Client: The target is an ACT domain-containing protein from Cohnella.

Target sequence: MPKSTRTLKVWLVKSSDVLLRATGLFARRGLQIEGLTVGDSGNDGLWLMTLEAEAEPSEWVQLTERLRKIIGVTHVNGVIREDEETKAPRLIEG

Starting binder: NNNGGPVKIEIETAVKTEETAEEQRELVETRAKIELPEFELETILEYDPEKNEIDIQYIFRLKKSNKKKLLSAFRFVAEMMQKNEEIKKKAEQ

Predicted complex (target, then binder):
């Protein structure tokens, strides 16, 4: 399967331990990370982390599953970009 | 710090006017940009003096894949984010 560029959104409690667990998964995987943004999510108790990377589809599935198992990660949602006319993301509600 | 090359730091603070159809407000924005050989980190702090609210965003742009350096960088930034969250909460009391 060819690699694809994806945007992955991760909501997490404001804890350095939870953040390190999530970013550790990124560093240990075969991802081509292009960008990472973290900050206030508009929800007082949560940070929103946005990862932009290239990887094989199987890596994205495994990463999403692993992220959702981290205690303190509340939602994980992804958007796939396969061409210039990418369909608008449908659901972000995790 | 000799962690793979020179470190560059840039800091700017400015007052910005934010307008919506309903109101105009002034925000204080500080941008701090740290450039390292393996990544660039930009921290953006926006303060709304009328609401006494602070919003902080951290933007990483990765230049090269180096797993050892990347893990260390994430640890450093996570510690900084936690400290900033504590300062933000005190400032917003």
């Amino acid at each position: 399967m060819p690699k694809s560029t994806r945007t992955l959104k991760v909501w997490l409690v404001k804890s350095s331990d939870v953040l390190l667990r999530a970013t550790g998964l990124f560093a240990r995987r075969g991802l081509q990370i292009e960008g990472l943004t973290v900050g206030d999510s508009g929800n007082d108790g949560l940070w929103l982390m946005t990862l932009e990377a290239e990887a094989e589809p199987s890596e994205w599935v495994q990463l999403t599953e692993r992220l959702r198992k981290i205690i303190g990660v509340t939602h994980v949602n992804g958007v796939i970009r396969e061409d210039e006319e990418t369909k608008a993301p449908r659901l972000i509600e995790g | 710090n000799n962690n793979g090359g020179p470190v560059k730091i840039e800091i700017e603070t400015a007052v910005k006017t934010e307008e919506t159809a309903e109101e105009q407000r002034e925000l204080v924005e500080t941008r701090a940009k740290i450039e390292l050989p393996e990544f660039e980190l930009e921290t953006i702090l926006e303060y709304d003096p009328e609401k006494n609210e602070i919003d902080i965003q951290y933007i990483f742009r990765l230049k090269k894949s180096n797993k050892k350096k990347l893990l260390s960088a994430f640890r450093f930034v996570a510690e900084m984010m936690q400290k900033n969250e504590e300062i933000k909460k005190k400032a917003e009391q």

Consultant: Every structure and outcome here reflects a model's prediction of the interface, not a laboratory measurement.

Client: The first candidate changes binder I to L at position 59 and E to M at position 85. What happens?

Consultant: I59, on the binder's interface strand, grazes target L36 and T37. E85, on its helix, forms a salt bridge with target K14 but lies near the like-charged D40. The candidate is a poorer predicted binder. L59 rests on T37 and M85 still meets K14, but the missing salt bridge may cost more than that contact returns.

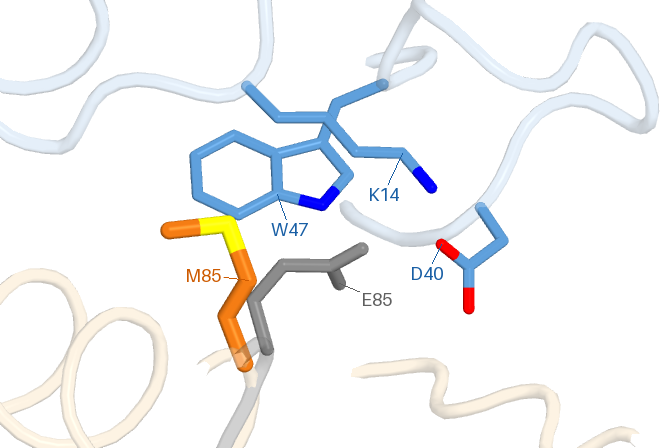
E to M at position 85 near target K14, D40 and W47, with the old side chain gray, the new one orange and target residues blue. The close-ups each come from a single predicted structure, whose polar contacts are dashed; a bond that most other predictions lack is treated as absent in the text.

Client: What about E to Y at position 85 with K to N at position 88?

Consultant: Binder E85 pairs with target K14, and binder K88 with target D40. Predicted affinity decreases sharply, and the model cannot place the binder reliably. Removing both salt bridges may be responsible.

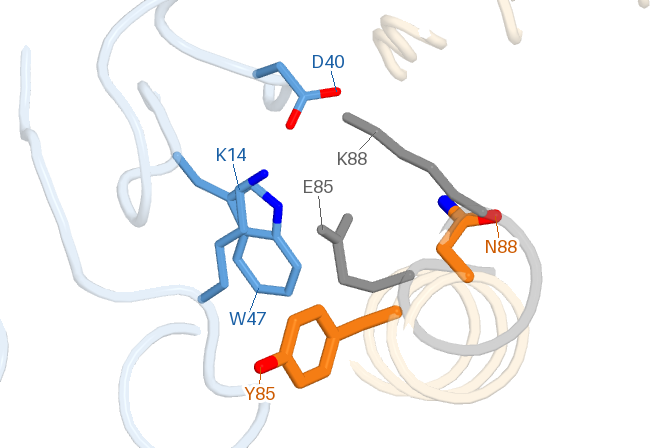
E to Y at position 85 and K to N at position 88, with target K14, D40 and W47.

Client: And Q to N at position 57 with L to A at position 71?

Consultant: Binder Q57 lies over target G39 and hydrogen-bonds to the D40 backbone, while L71 rests on A27 in a target helix. This scores below the working design. Both replacements only skim their partners, probably because they are too short.

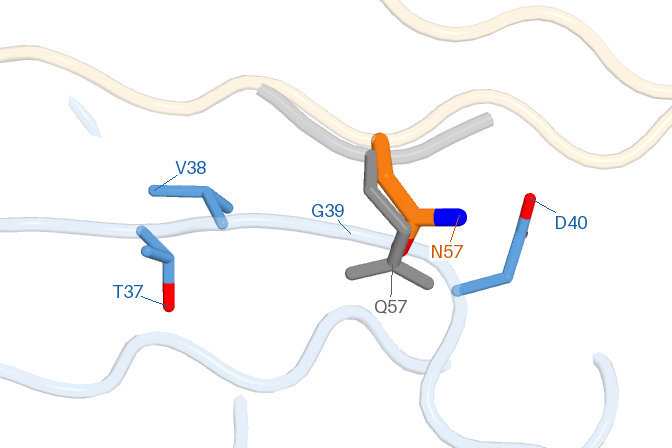
Q to N at position 57, with target T37, V38, G39 and D40.

Client: Suppose we change A to E at position 78 and E to R at position 85?

Consultant: Binder A78 nestles against target S16 and L19, and E85 pairs with target K14. The calculation strongly disfavors this and finds no dependable arrangement. Glutamate may be too large and charged for the alanine's niche, while arginine would face a positive lysine.

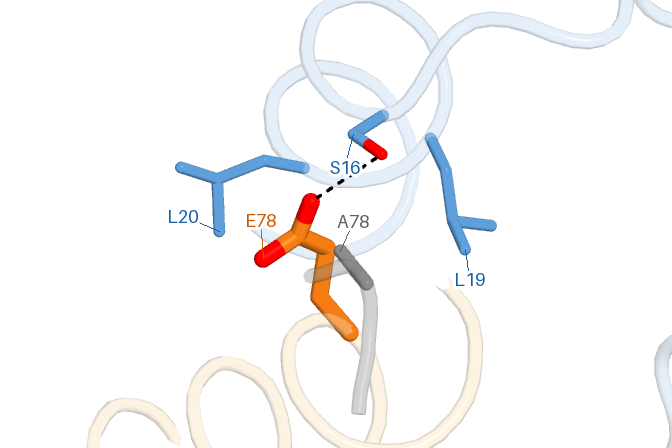
A to E at position 78, with target S16, L19 and L20.

Client: How does L to I at position 62 fare with K to V at position 88?

Consultant: Binder L62 touches target I33, and K88 bridges to target D40. Predicted affinity is about unchanged, so the working design stays. I62 keeps I33 and adds a backbone hydrogen bond to target E34, while V88 has no lasting partner. The K88 salt bridge looks dispensable, perhaps because that lysine also sits near the target's positive K14.

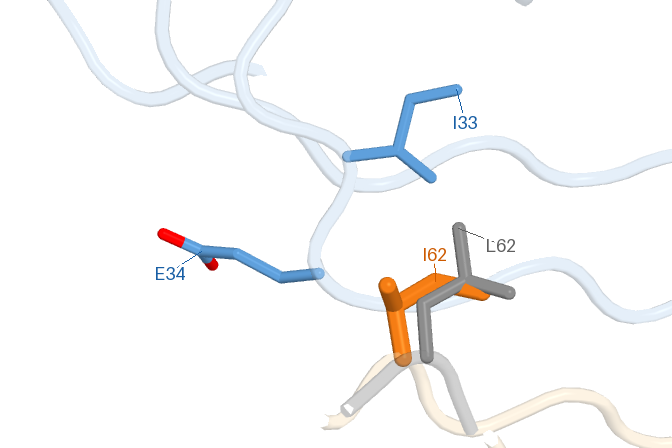
L to I at position 62, with target I33 and E34.

Client: Next is D to E at position 55 with Y to F at position 58.

Consultant: Binder D55 is near the like-charged target D40. Y58 lies against target V38 and bonds to it backbone to backbone, as paired strands do. The candidate is expected to be a much weaker binder. E55 hardly reaches D40, and F58 keeps the backbone bond without the snug fit. Binder Q57 and Q82 also lose hydrogen bonds to the target backbone. The contacts don't clearly explain so large a drop from such mild changes.

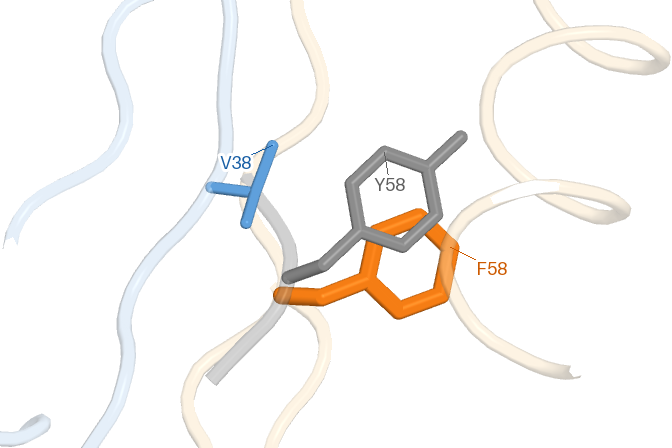
Y to F at position 58, with target V38.

Client: What of F to D at position 74 and E to D at position 85?

Consultant: Binder F74 sits against T23 on the target's helix and L36 on its strand, while E85 reaches target K14. This scores far below the working design, with no trustworthy binding geometry. Burying a charge in place of the ring is probably costly, and the shorter acid at 85 may also fall short of K14.

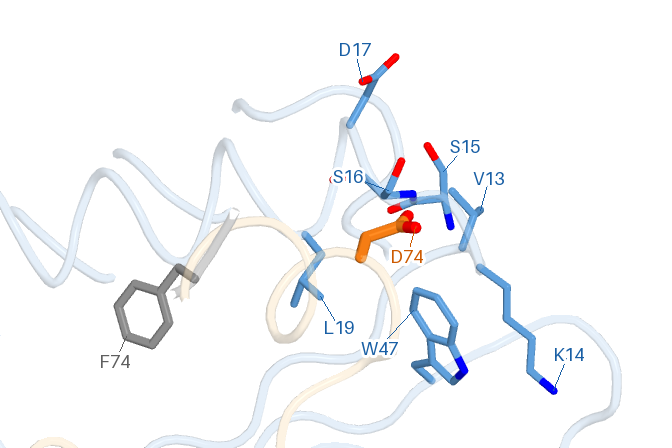
F to D at position 74, overlaid on the earlier design's pose, with target V13, K14, S15, S16, D17, L19 and W47.

Client: And Y to P at position 58 with R to L at position 75?

Consultant: Binder Y58 pairs with target V38, and R75 brushes target L20. The result is a far poorer predicted binder. L75 settles onto L20, but the backbone bond to V38 disappears, along with those from binder I56 to target D40. Proline has no amide hydrogen to donate, so it likely unzips the strand pairing.

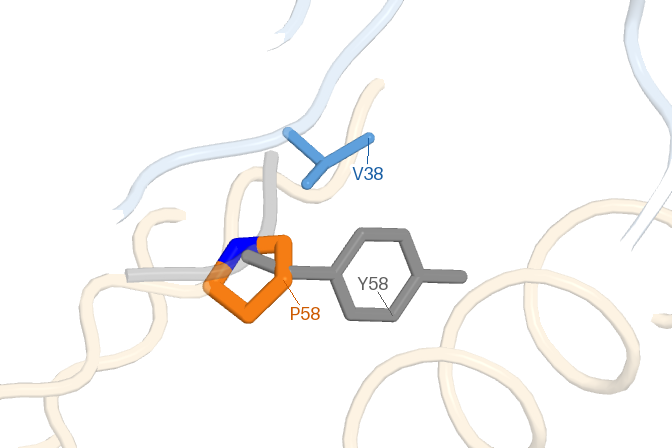
Y to P at position 58, with target V38.

Client: How about F to P at position 60 and K to Q at position 88?

Consultant: Binder F60 has both a backbone hydrogen bond and close contact with target L36, and K88 pairs with target D40. Predicted affinity decreases. P60 gives up that bond, Q88 finds no steady partner, and binder A78 and M81 slip off target L19. Proline is the likelier cause, since an earlier candidate tolerates losing K88.

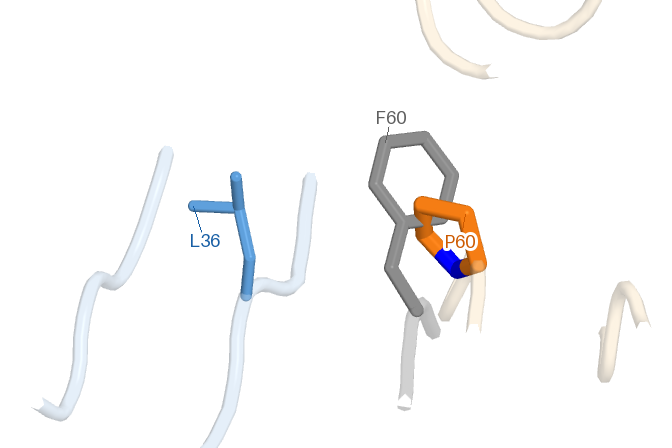
F to P at position 60, with target L36.

Client: What if Q to H at position 82 accompanies K to Q at position 88?

Consultant: Binder Q82 hydrogen-bonds to both the side chain and backbone of target S16, and K88 has its bridge to target D40. This is heavily disfavored by the calculation, which leaves the binder's placement uncertain. A rigid histidine may be unable to reproduce glutamine's bonds, though its effect is not isolated.

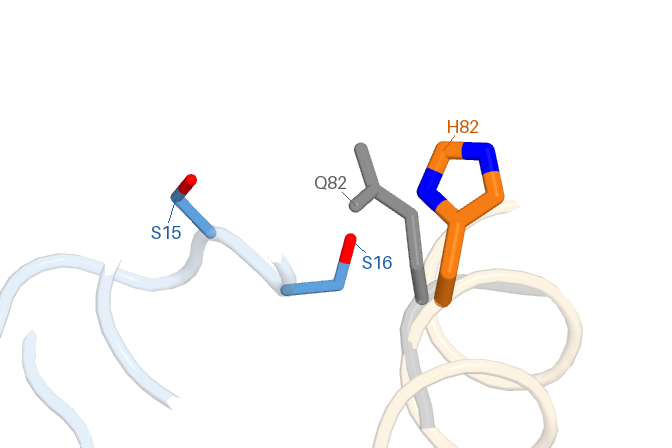
Q to H at position 82, with target S15 and S16.

Client: Then L to Y at position 62 with M to W at position 81?

Consultant: Binder L62 meets target I33, and M81 fits among target L19, V38 and W47. Predicted affinity falls steeply, and no convincing complex emerges. Either ring could crowd the interface, particularly a tryptophan where flexible methionine adapts to its neighbors.

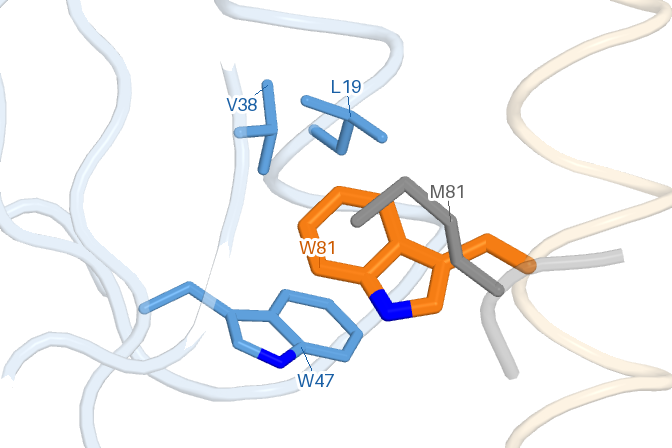
M to W at position 81, with target L19, V38 and W47.

Client: And Q to T at position 57 with F to Q at position 74?

Consultant: Binder Q57 contacts target G39 and D40, and F74 spans target T23 and L36. A much weaker binder is expected. T57 shifts to target T37. Q74 hydrogen-bonds to target T23 and the G24 backbone but abandons L36, suggesting that polar bonds are a poor substitute for hydrophobic contact here.

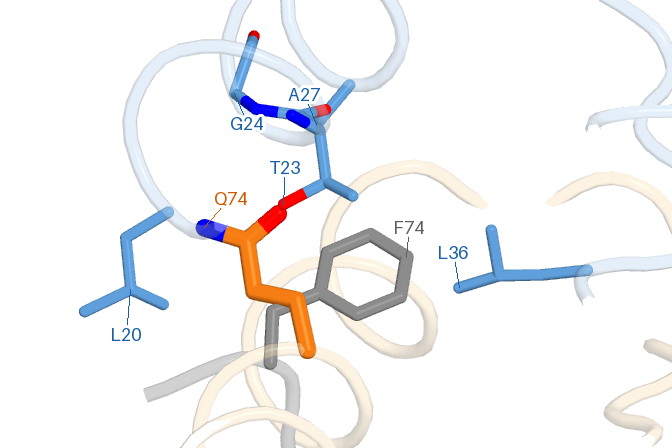
F to Q at position 74, with target L20, T23, G24, A27 and L36.

Client: What comes of Y to F at position 58 with F to N at position 60?

Consultant: These binder residues pair with target V38 and L36, respectively. The candidate scores far below the working design. Both lose their backbone bonds, and binder I56 and Q57 let go of target D40. Small, polar asparagine covers L36 poorly and may loosen the strand, but F58 could share the blame.

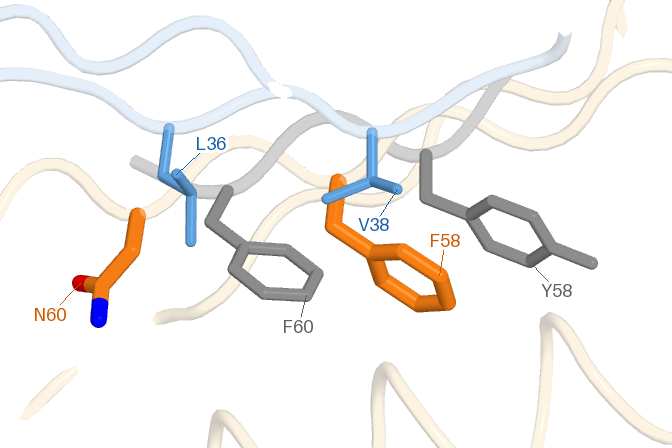
Y to F at position 58 and F to N at position 60, with target L36 and V38.

Client: How about R to S at position 75 and E to L at position 85?

Consultant: Binder R75 only grazes target L20, while E85 has its salt bridge to target K14. This is a much poorer predicted binder. S75 remains marginal, and L85 lies against target K14 and W47 without a charge to offer. Binder Q82 also loses its bond to the target S16 backbone. Hydrophobic contact apparently cannot replace the charge pair.

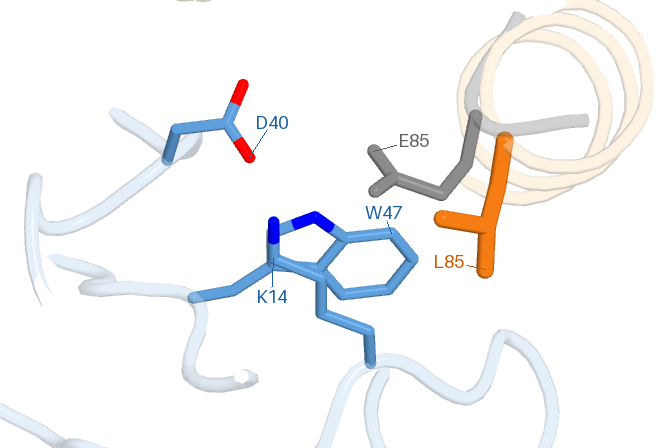
E to L at position 85, with target K14, D40 and W47.

Client: Next, Y to M at position 58 and L to P at position 62?

Consultant: Binder Y58 pairs with and rests on target V38, and L62 touches target I33. Predicted affinity increases, and both changes enter the working design. M58 retains the backbone bond, while P62 contacts target I33 and E34, although binder Q57 loses its bond to target D40. L62 had no backbone bond to the target, so proline may stiffen this spot without breaking the pairing. Neither change can take sole credit.

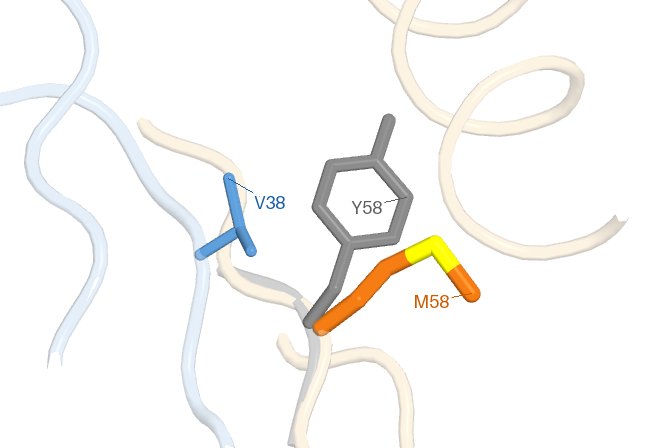
Y to M at position 58, with target V38.

Client: From there, what about K to P at position 67 and K to F at position 69?

Consultant: On the binder's helix, K67 skims target A27 and R28, and K69 has no consistent target contact. The calculation favors this candidate, so both changes carry forward. P67 touches the target only lightly and F69 still has no partner there, but binder S65 gains a hydrogen bond to the target I33 backbone, and L71 reaches R28. The benefit may be indirect, through a better seated helix or less positive charge near R28.

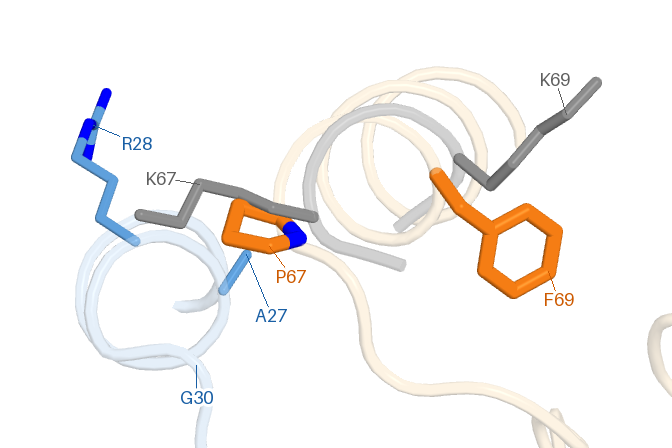
K to P at position 67 and K to F at position 69, with target A27, R28 and G30.

Client: And E to T at position 10 with D to A at position 55?

Consultant: Binder E10 makes no regular contact with the target, and D55 lies near target D40. The candidate scores about level with the working design, which is kept. T10 is equally uninvolved, and A55 hardly touches D40. Removing the like charge brings no evident gain, so that repulsion is probably minor.

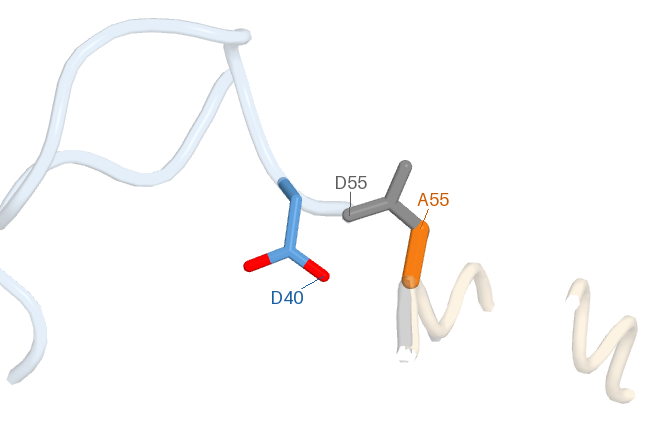
D to A at position 55, with target D40.

Client: What about T to V at position 20 with S to Q at position 65?

Consultant: Both sit in binder loops: T20 has no stable target contact, and S65 bonds to the target I33 backbone. Predicted affinity hardly moves, and neither change is kept. V20 stays out of the interface. Q65 preserves the bond and leans on target Q32 and I33, and binder R61 gains a salt bridge to target E52, but these additions seem to contribute little.

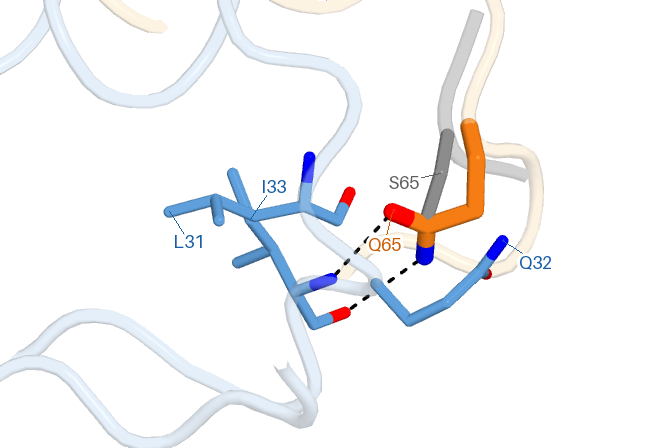
S to Q at position 65, with target L31, Q32 and I33.

Client: Which design is best overall?

Consultant: The one carrying M58, P62, P67 and F69. It is a far better predicted binder than the start, with a confidently modelled interface.

Final sequence: NNNGGPVKIEIETAVKTEETAEEQRELVETRAKIELPEFELETILEYDPEKNEIDIQMIFRPKKSNPKFLLSAFRFVAEMMQKNEEIKKKAEQ

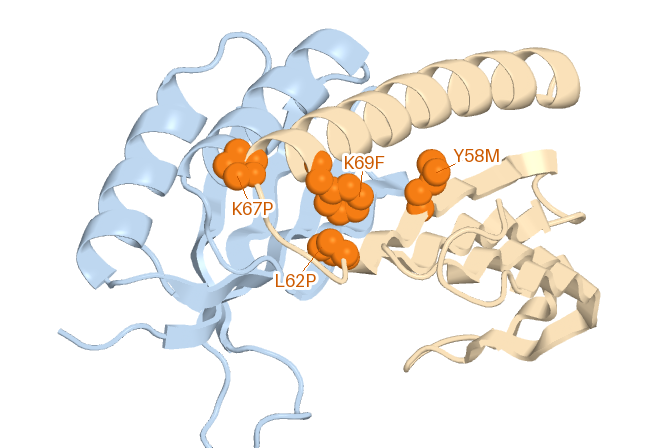
The final complex, with the target pale blue, the binder pale orange and side chains that differ from the start as orange spheres.

Client: So what does this target want from a binder?

Consultant: The predictions favor a strand whose positions 56, 58 and 60 pair backbone to backbone with target D40, V38 and L36, with methionine suitable at 58, phenylalanine at 60 and glutamine at 57. Alongside it, they favor a helix with hydrophobic side chains: leucines at 70 and 71 against target A27, phenylalanine at 74 over T23 and L36, a small residue at 78, and flexible methionine at 81 among L19, V38 and W47. Binder Q82 and E85 supply polar partners for target S16 and K14, while the charges at binder 55 and 88 appear optional.

Proline suits 62 and 67 but is disfavored within the paired strand at 58 and 60. The predictions also argue against polar residues at 60 or 74, extra bulk at 78 or 81, and replacing Q82 or E85. Since all changes come in pairs, each single-position preference remains an inference.